Interviewer: Which surface of the target does this binder cover?

Designer: A largely nonpolar patch formed by the helices and neighbouring strands and loops of liver-type fatty acid-binding protein from Takifugu rubripes. Every structure and outcome here is predicted, and none comes from measurement.

Interviewer: The target sequence is: MSFSGKYQQVSQENFEPFMKAIGLPDEVIQQVKELKSTSEIEQNGNDFKITITTGPKVTVNKFTIGKETEMDTITGEKIKTVFHLDGNKLKVSLKGIESVTELADPNTITMTLGDVVYKTTSKRM

The starting minibinder, 72 residues in three helices, is: GLEELMRRFLRKLTELILELEEEGKSPKEVYRILEEFLERFMDRHGVSEEDRRIMRREMRRFIFKFFHLILQ

Predicted starting complex, target first:
């Protein structure tokens, strides 16, 4: 089953508690809380290109399942991680945040930091 | 204090980031502009060298969170 497609965020849960847990001040949270995301998933076998647009921000992630991915960060720091695919669940861990994306329609993204769980739901466009 | 000054800075920084992203600047260009913005902000507020080290570190942590952890 191909997960390629374009998806529009339709709901989210616990945005503010999650952003507080990762350390964002309340004023910044209020500035960005109404931004909605779209995503485009391009999948060819184990090779993924995921483009996420949130407000004016566009982020492109290219990776191959099971292979170490080195990410250049905006600060110049390089980060290494591995993306895993377990059935229809795409998993990655970054800086203590565990992310699980259930690739379906609607799809869900669950991000966990300690006891705080953030969830978004997106529908295929 | 320094904590309040940092919160004021981060509010302005967020506005600037959103503006720069709308202009389509590359991540490297954005980061350079943000660094210059911090230096000018610290100059205007007479920030001590000790506190400048703290603000630079906190800006880098914030920018990482903003660009790499707030994706949906």

In the first trial, would one expect P27D with F67Y to bind less well than the start?

Designer: No, far better binding is predicted. Binder D27 keeps the proline's contact with target I74 and adds a salt bridge to target K57, which now also pairs with binder E21. Binder Y67 rests against target K57 and I74 as the phenylalanine does, though a backbone hydrogen bond to K57 is lost. Two carboxylates around a lysine plausibly help, but neither mutation is tested alone. Both enter the parent, meaning the best design so far, on which each trial builds.

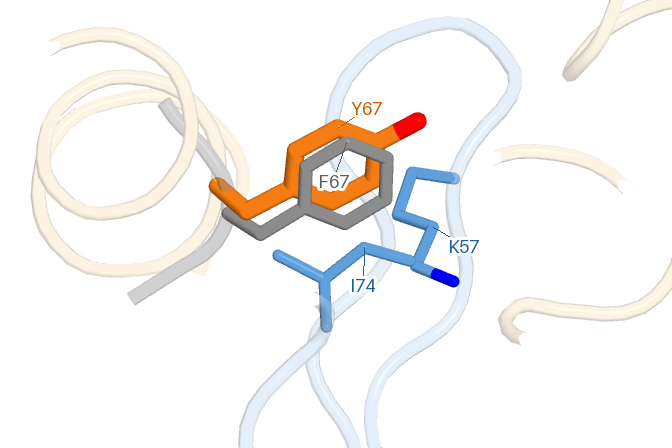
F67Y beside target K57 and I74, with the old side chain gray, the new one orange and target residues blue. These views use one predicted model apiece and draw its polar contacts as dashes; the discussion ignores those that don't recur across predictions.

Interviewer: Is K65M with L71E worth synthesizing, judging by predicted binding?

Designer: No, predicted binding is far worse, so the parent stays. Binder M65 touches target I22 and I97 but lacks the lysine's hydrogen bond to the I22 backbone. Binder E71 hydrogen-bonds to target T59, giving up the leucine's packing and backbone hydrogen bond with target T54. Either loss could matter, as could the cost of partly burying a charge.

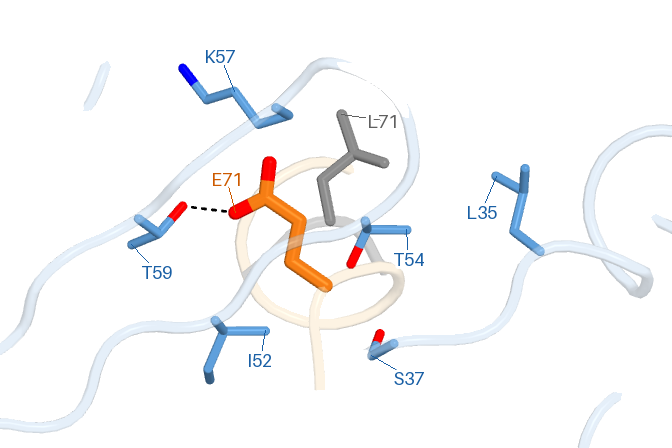
L71E among target T54, K57, T59 and their neighbours.

Interviewer: After Y31H and I63L, does the binder hold on more or less avidly?

Designer: Apparently neither: modelled binding is about the same, and neither is kept. Binder H31 meets target I74 and T75 just as the tyrosine does. Binder I63 also lies against both, whereas L63 only grazes I74. That loss may be unimportant, or offset by a new salt bridge from binder R11 to target E27.

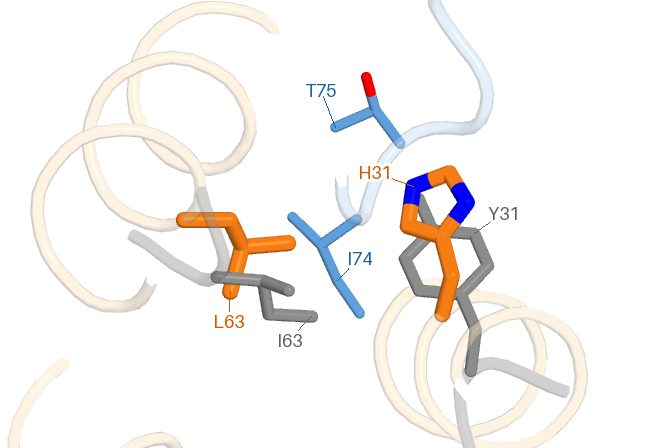
Y31H and I63L beside target I74 and T75.

Interviewer: Suppose E21Y and L71Q go in. What happens to binding?

Designer: It drops sharply in the prediction, and both are discarded. Binder Y21 still lies against target P56 and K57, but a neutral ring cannot replace the glutamate's salt bridge. Binder Q71 leaves target T54 and K57 to hydrogen-bond with T59. Again a polar residue at 71 accompanies a large loss, although again it comes with a second mutation.

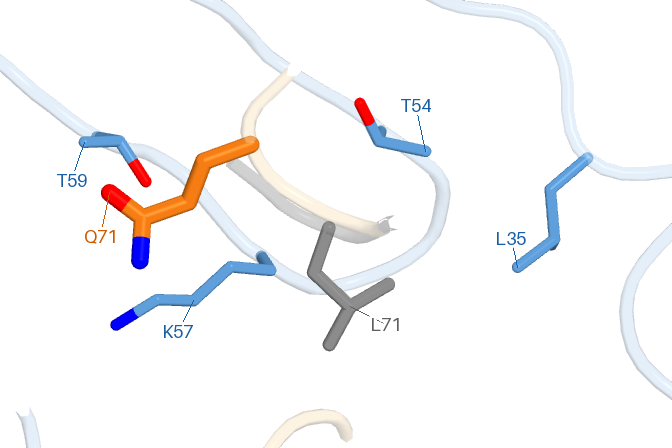
L71Q with target L35, T54, K57 and T59.

Interviewer: Is the Y31F variant predicted to bind less well than the parent?

Designer: No, comparable binding is predicted, and the parent keeps its tyrosine. Either ring covers target I74 and T75, which suggests that the hydroxyl contributes little and the ring does the packing against this loop.

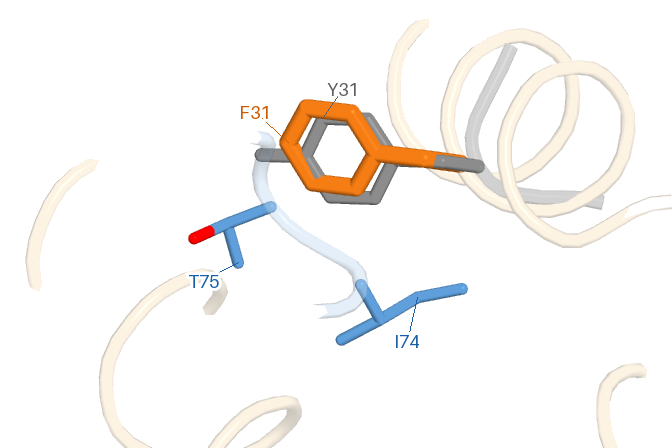
Y31F next to target I74 and T75.

Interviewer: Is R11T with D27M worth making?

Designer: Probably not; computed binding looks unchanged, so neither is adopted. Binder T11 keeps the arginine's contact with target E27, and its backbone hydrogen-bonds to target Q31. Binder M27 trades the salt bridge with target K57 for broader packing along target D72, T73 and I74. That bridge therefore seems replaceable when other contacts compensate.

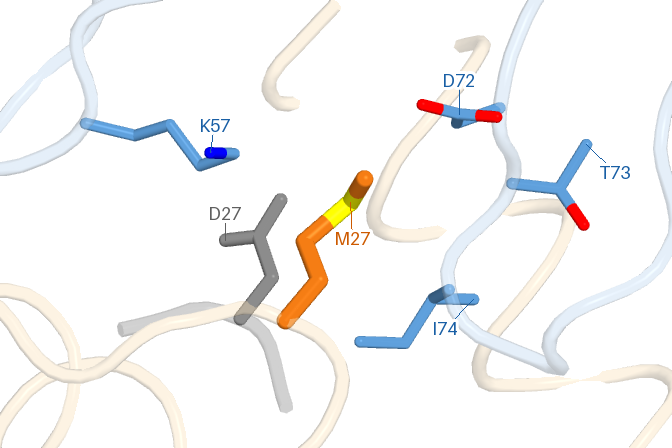
D27M with target K57, D72, T73 and I74.

Interviewer: Does L69F make binding more or less avid?

Designer: More avid, by the prediction. Binder L69 reaches target I22 and I97, while F69 keeps those and extends to target F18, M19 and L113. The larger ring probably fills a hydrophobic hollow that leucine leaves partly empty. Some contacts along the binder's first helix slip, yet this single mutation comes out ahead and joins the parent.

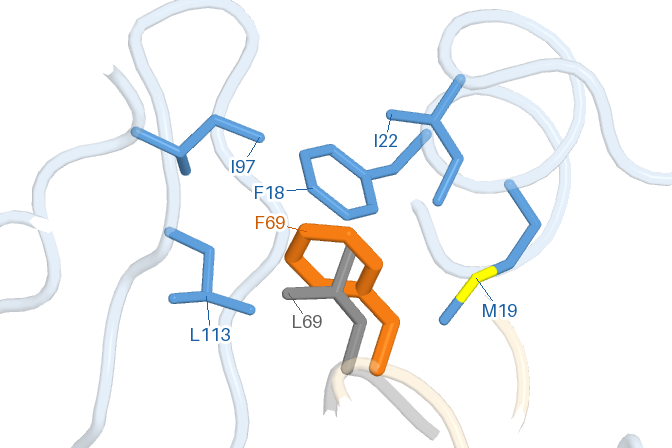
L69F among target F18, M19, I22, I97 and L113.

Interviewer: What happens if R11V, E22R and I70V are introduced together?

Designer: Predicted binding increases, and all three carry forward. Binder V11 settles against target E27, whereas the parent's arginine offers a backbone hydrogen bond to target Q31. Binder residue 22 touches target P56 with either charge. Binder V70 retains target M19 and V32 but no longer reaches L24. These contacts do not clearly explain the gain, and no one mutation can take the credit.

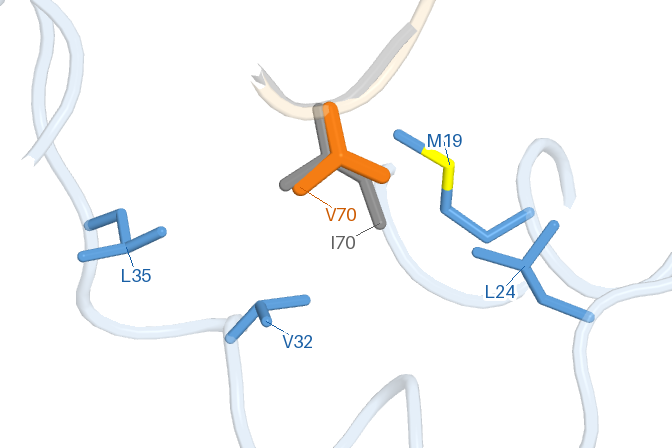
I70V with target M19, L24, V32 and L35.

Interviewer: Would one expect I63L alone to weaken binding?

Designer: No, similar binding is expected, and the isoleucine stays. In this parent both isomers lean on target T75, so the position of the side chain's branch seems to matter little.

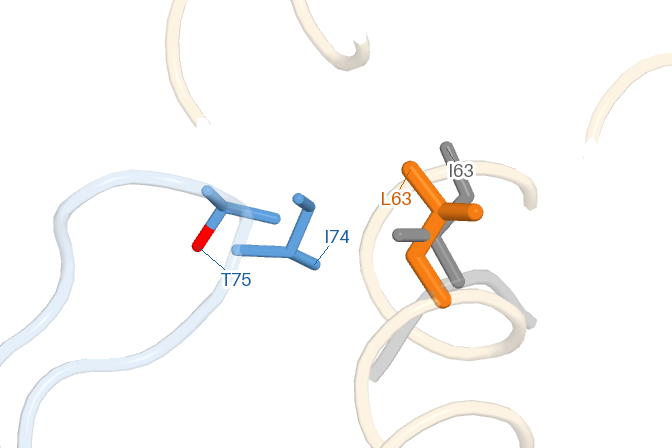
I63L near target I74 and T75.

Interviewer: Is K65L worth synthesizing?

Designer: No, it is predicted to bind worse and is left out. Binder L65 preserves the packing against target I22 and L24 but cannot donate the lysine's hydrogen bond to the I22 backbone. Binder R61 picks up a bond to that backbone, apparently without making up the difference. The salt bridge from binder R7 to target E27 also disappears and may share the blame.

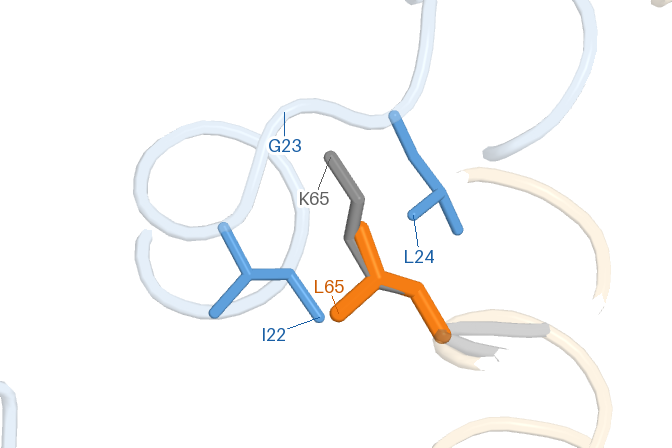
K65L beside target I22, G23 and L24.

Interviewer: After E15D, is binding more or less avid?

Designer: More avid, as modelled. Binder E15 hardly brushes target Q31, whereas D15 hydrogen-bonds to it. The charge is the same, so the likely benefit is geometric: a shorter, less flexible side chain puts its carboxylate where the glutamine's amide can meet it. D15 becomes part of the parent.

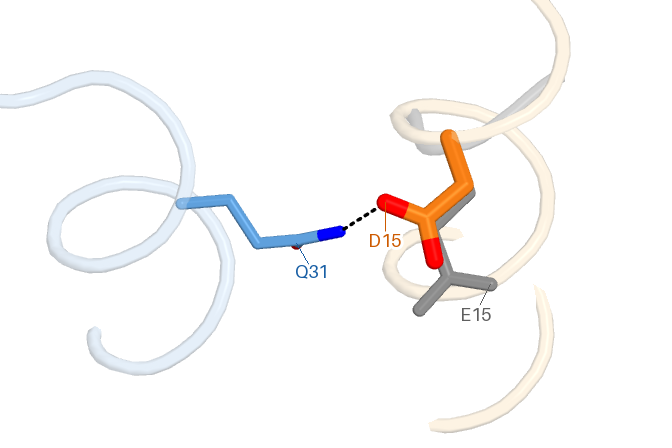
E15D with target Q31.

Interviewer: And what happens with D15L?

Designer: Computed binding falls a long way, so the aspartate remains. Binder L15 still touches target Q31, but its side chain cannot form a hydrogen bond, and the backbone of binder V11 loses its bond to Q31 too. This glutamine appears to need a polar partner more than simple contact.

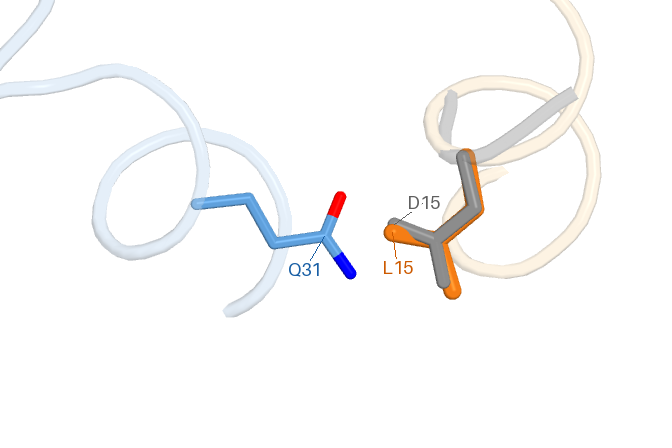
D15L with target Q31.

Interviewer: Would K65Y with L71F be expected to bind less well than the parent?

Designer: Yes, weaker binding is predicted, and neither is retained. Binder Y65 contacts target I22 and I97, giving up L24 and the hydrogen bond to the I22 backbone. Binder F71 adds target T54 to the leucine's contact with K57. The result fits a need for the lysine's bond, although the extra bulk at 71 could also cost something.

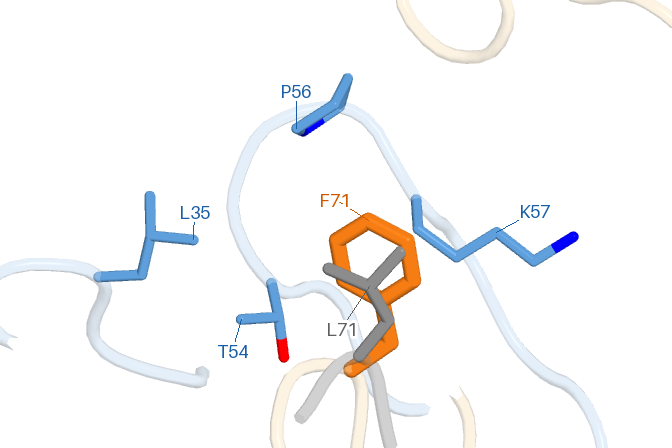
L71F among target L35, T54, P56 and K57.

Interviewer: Does L18V merit synthesis on the strength of its predicted binding?

Designer: No, its predicted binding is worse, and the leucine stays. Binder L18 sits against the ring of target P56, which the shorter valine scarcely reaches. Valine also suits a helix less well, which may add to the penalty.

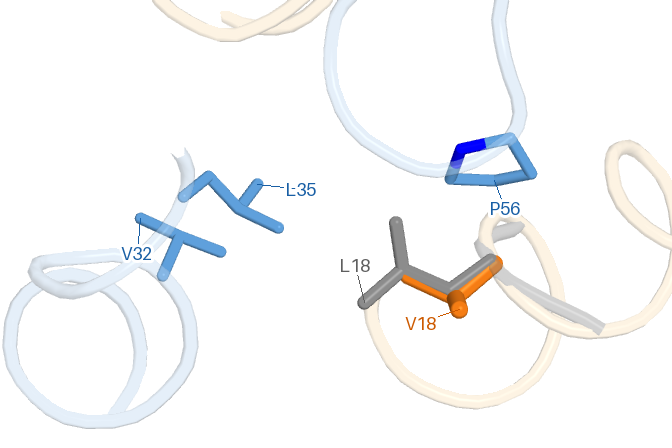
L18V near target V32, L35 and P56.

Interviewer: With L18F, K25Y and Y31F, does it bind more or less avidly?

Designer: Less avidly, the prediction says, so the parent is unchanged. Binder F18 reaches beyond target P56 to V32 and L35, while binder V11 and T14 lose their contacts with target Q31. Binder residue 25 has no lasting target contact either way, and binder F31 keeps target T75 but loses I74. Since Y31F alone is neutral in an earlier parent, the ring at 18 may be nudging the first helix, but this trial cannot establish that.

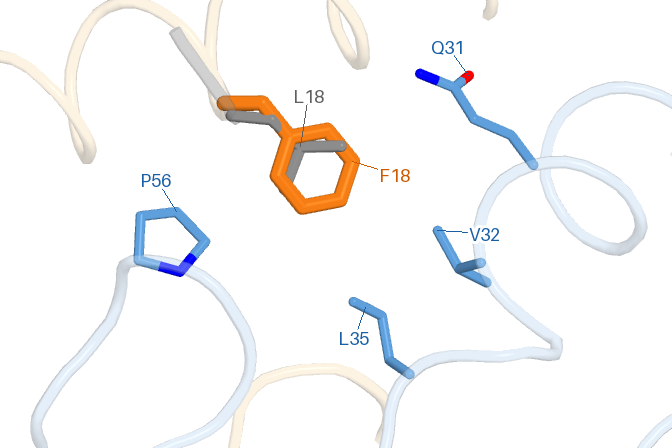
L18F with target Q31, V32, L35 and P56.

Interviewer: Suppose F62W, H68V and V70L are introduced. What does binding do?

Designer: It decreases greatly in the model, and all three are dropped. Binder residue 62 moves from target V28 to L24 and hydrogen-bonds to the backbone of target G23. Binder V68 nearly loses the histidine's contact with target L94. Binder L70 adds target F15 to M19 and V32. Two larger side chains may disturb how the third helix sits, but the three effects cannot be separated.

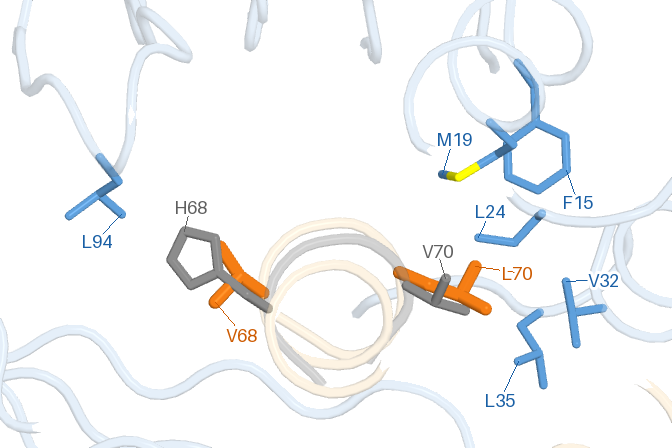
V70L and H68V with target F15, M19, V32, L94 and nearby residues.

Interviewer: Would one expect R7E with V11N to bind less well?

Designer: Yes, it is predicted to bind less well, and the pair is set aside. Binder E7 touches target P25 in place of the arginine's salt bridge with target E27. Binder N11 keeps the valine's contacts and adds a hydrogen bond to target E27, while binder D15 loses its bond to target Q31. One new bond probably fails to repay the two polar interactions lost.

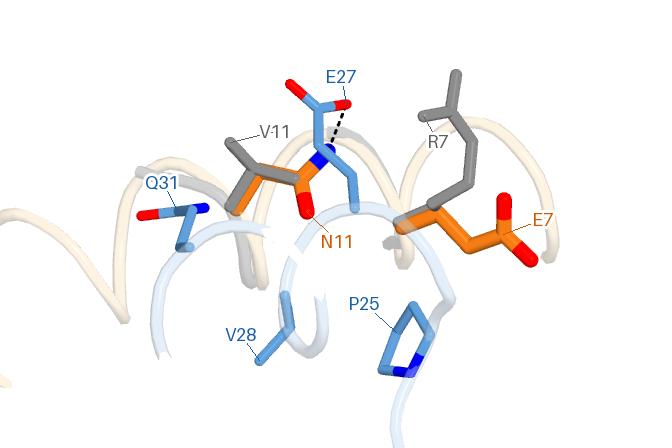
V11N and R7E beside target P25, E27, V28 and Q31.

Interviewer: Is V11L with Q72Y worth making?

Designer: No, it is predicted to bind far worse, so neither carries forward. Binder L11 still touches target E27, but its backbone bond to target Q31 goes, as does the packing of binder R7 against E27. At the binder's end, Y72 leaves target T59 for I52 and M111. Those nonpolar contacts look reasonable, and the size of the loss is not well explained.

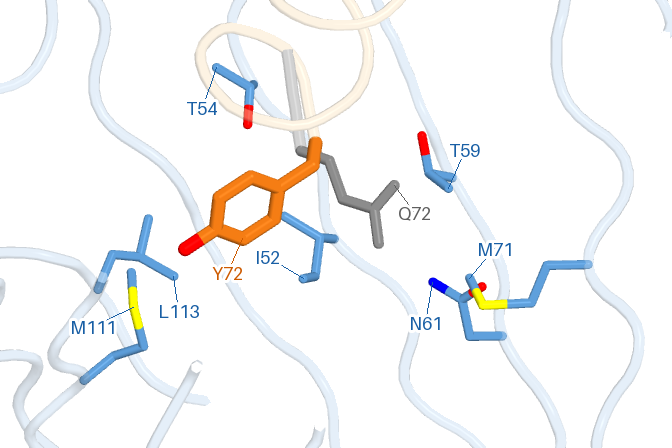
Q72Y among target I52, T59, M111 and their neighbours.

Interviewer: After V11L, Y31L and V70S, is binding more or less avid?

Designer: Much less avid, as computed, and the parent stands. Binder L11 again lacks the backbone bond to target Q31, and binder L31 holds target T75 but not I74. Binder S70 keeps target V32 and loses M19, putting a small hydroxyl in nonpolar surroundings. Each could hurt; leucine at 11 features in two large losses, but never alone.

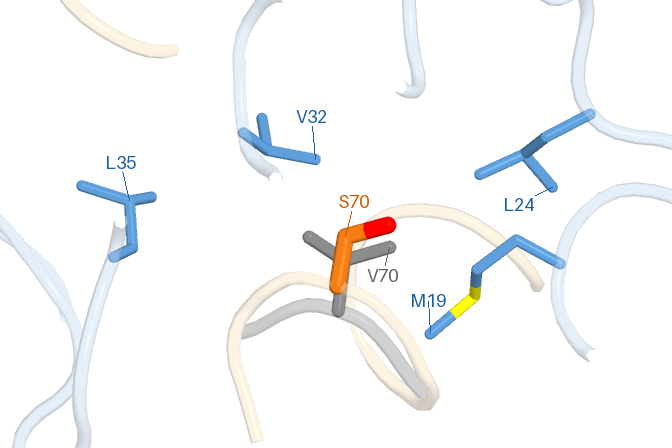
V70S with target M19, L24, V32 and L35.

Interviewer: Which design ranks highest overall?

Designer: The one carrying R11V, E15D, E22R, P27D, F67Y, L69F and I70V. It is predicted to bind far better than the start, and its interface is modelled with confidence. Its sequence is: GLEELMRRFLVKLTDLILELEREGKSDKEVYRILEEFLERFMDRHGVSEEDRRIMRREMRRFIFKFYHFVLQ

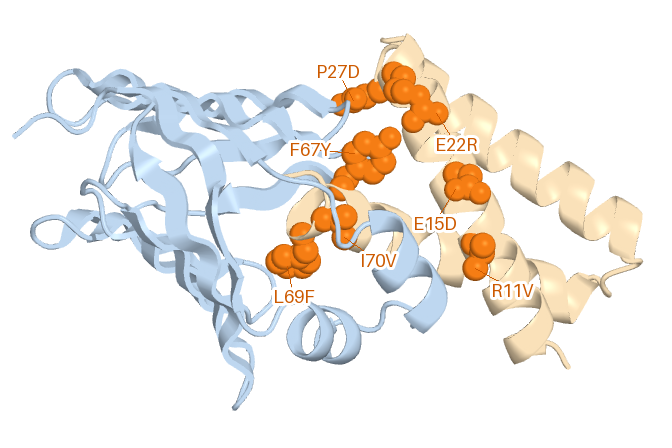
The whole final complex, with the target pale blue, the binder pale orange and the side chains that differ from the start as orange spheres.

Interviewer: So what does this target want from a binder?

Designer: The predictions favor a hydrophobic third helix surrounded by well-placed polar groups. The clearest gains are phenylalanine at binder 69, against target F18, I22 and I97, and aspartate at binder 15, bonded to target Q31. Single mutations also support lysine at binder 65 for the target's I22 backbone, and leucine at binder 18 for target P56.

Less directly, they favor binder E21 and D27 around target K57, though D27 seems replaceable, and binder R7 opposite target E27. Valines at binder 11 and 70 and tyrosine at 67 belong to favored combinations without being isolated. Binder 31 accepts other rings, and 63 accepts leucine.

They disfavor swapping the hydrogen-bonding groups at binder 15 or 65 for hydrocarbon, and shortening 18. Judging only from combined mutations, they also disfavor polar residues at binder 70 or 71 and extra bulk at 18, 62 or 72. Touching more of the target does not reliably improve predicted binding, so added packing should leave the polar contacts intact.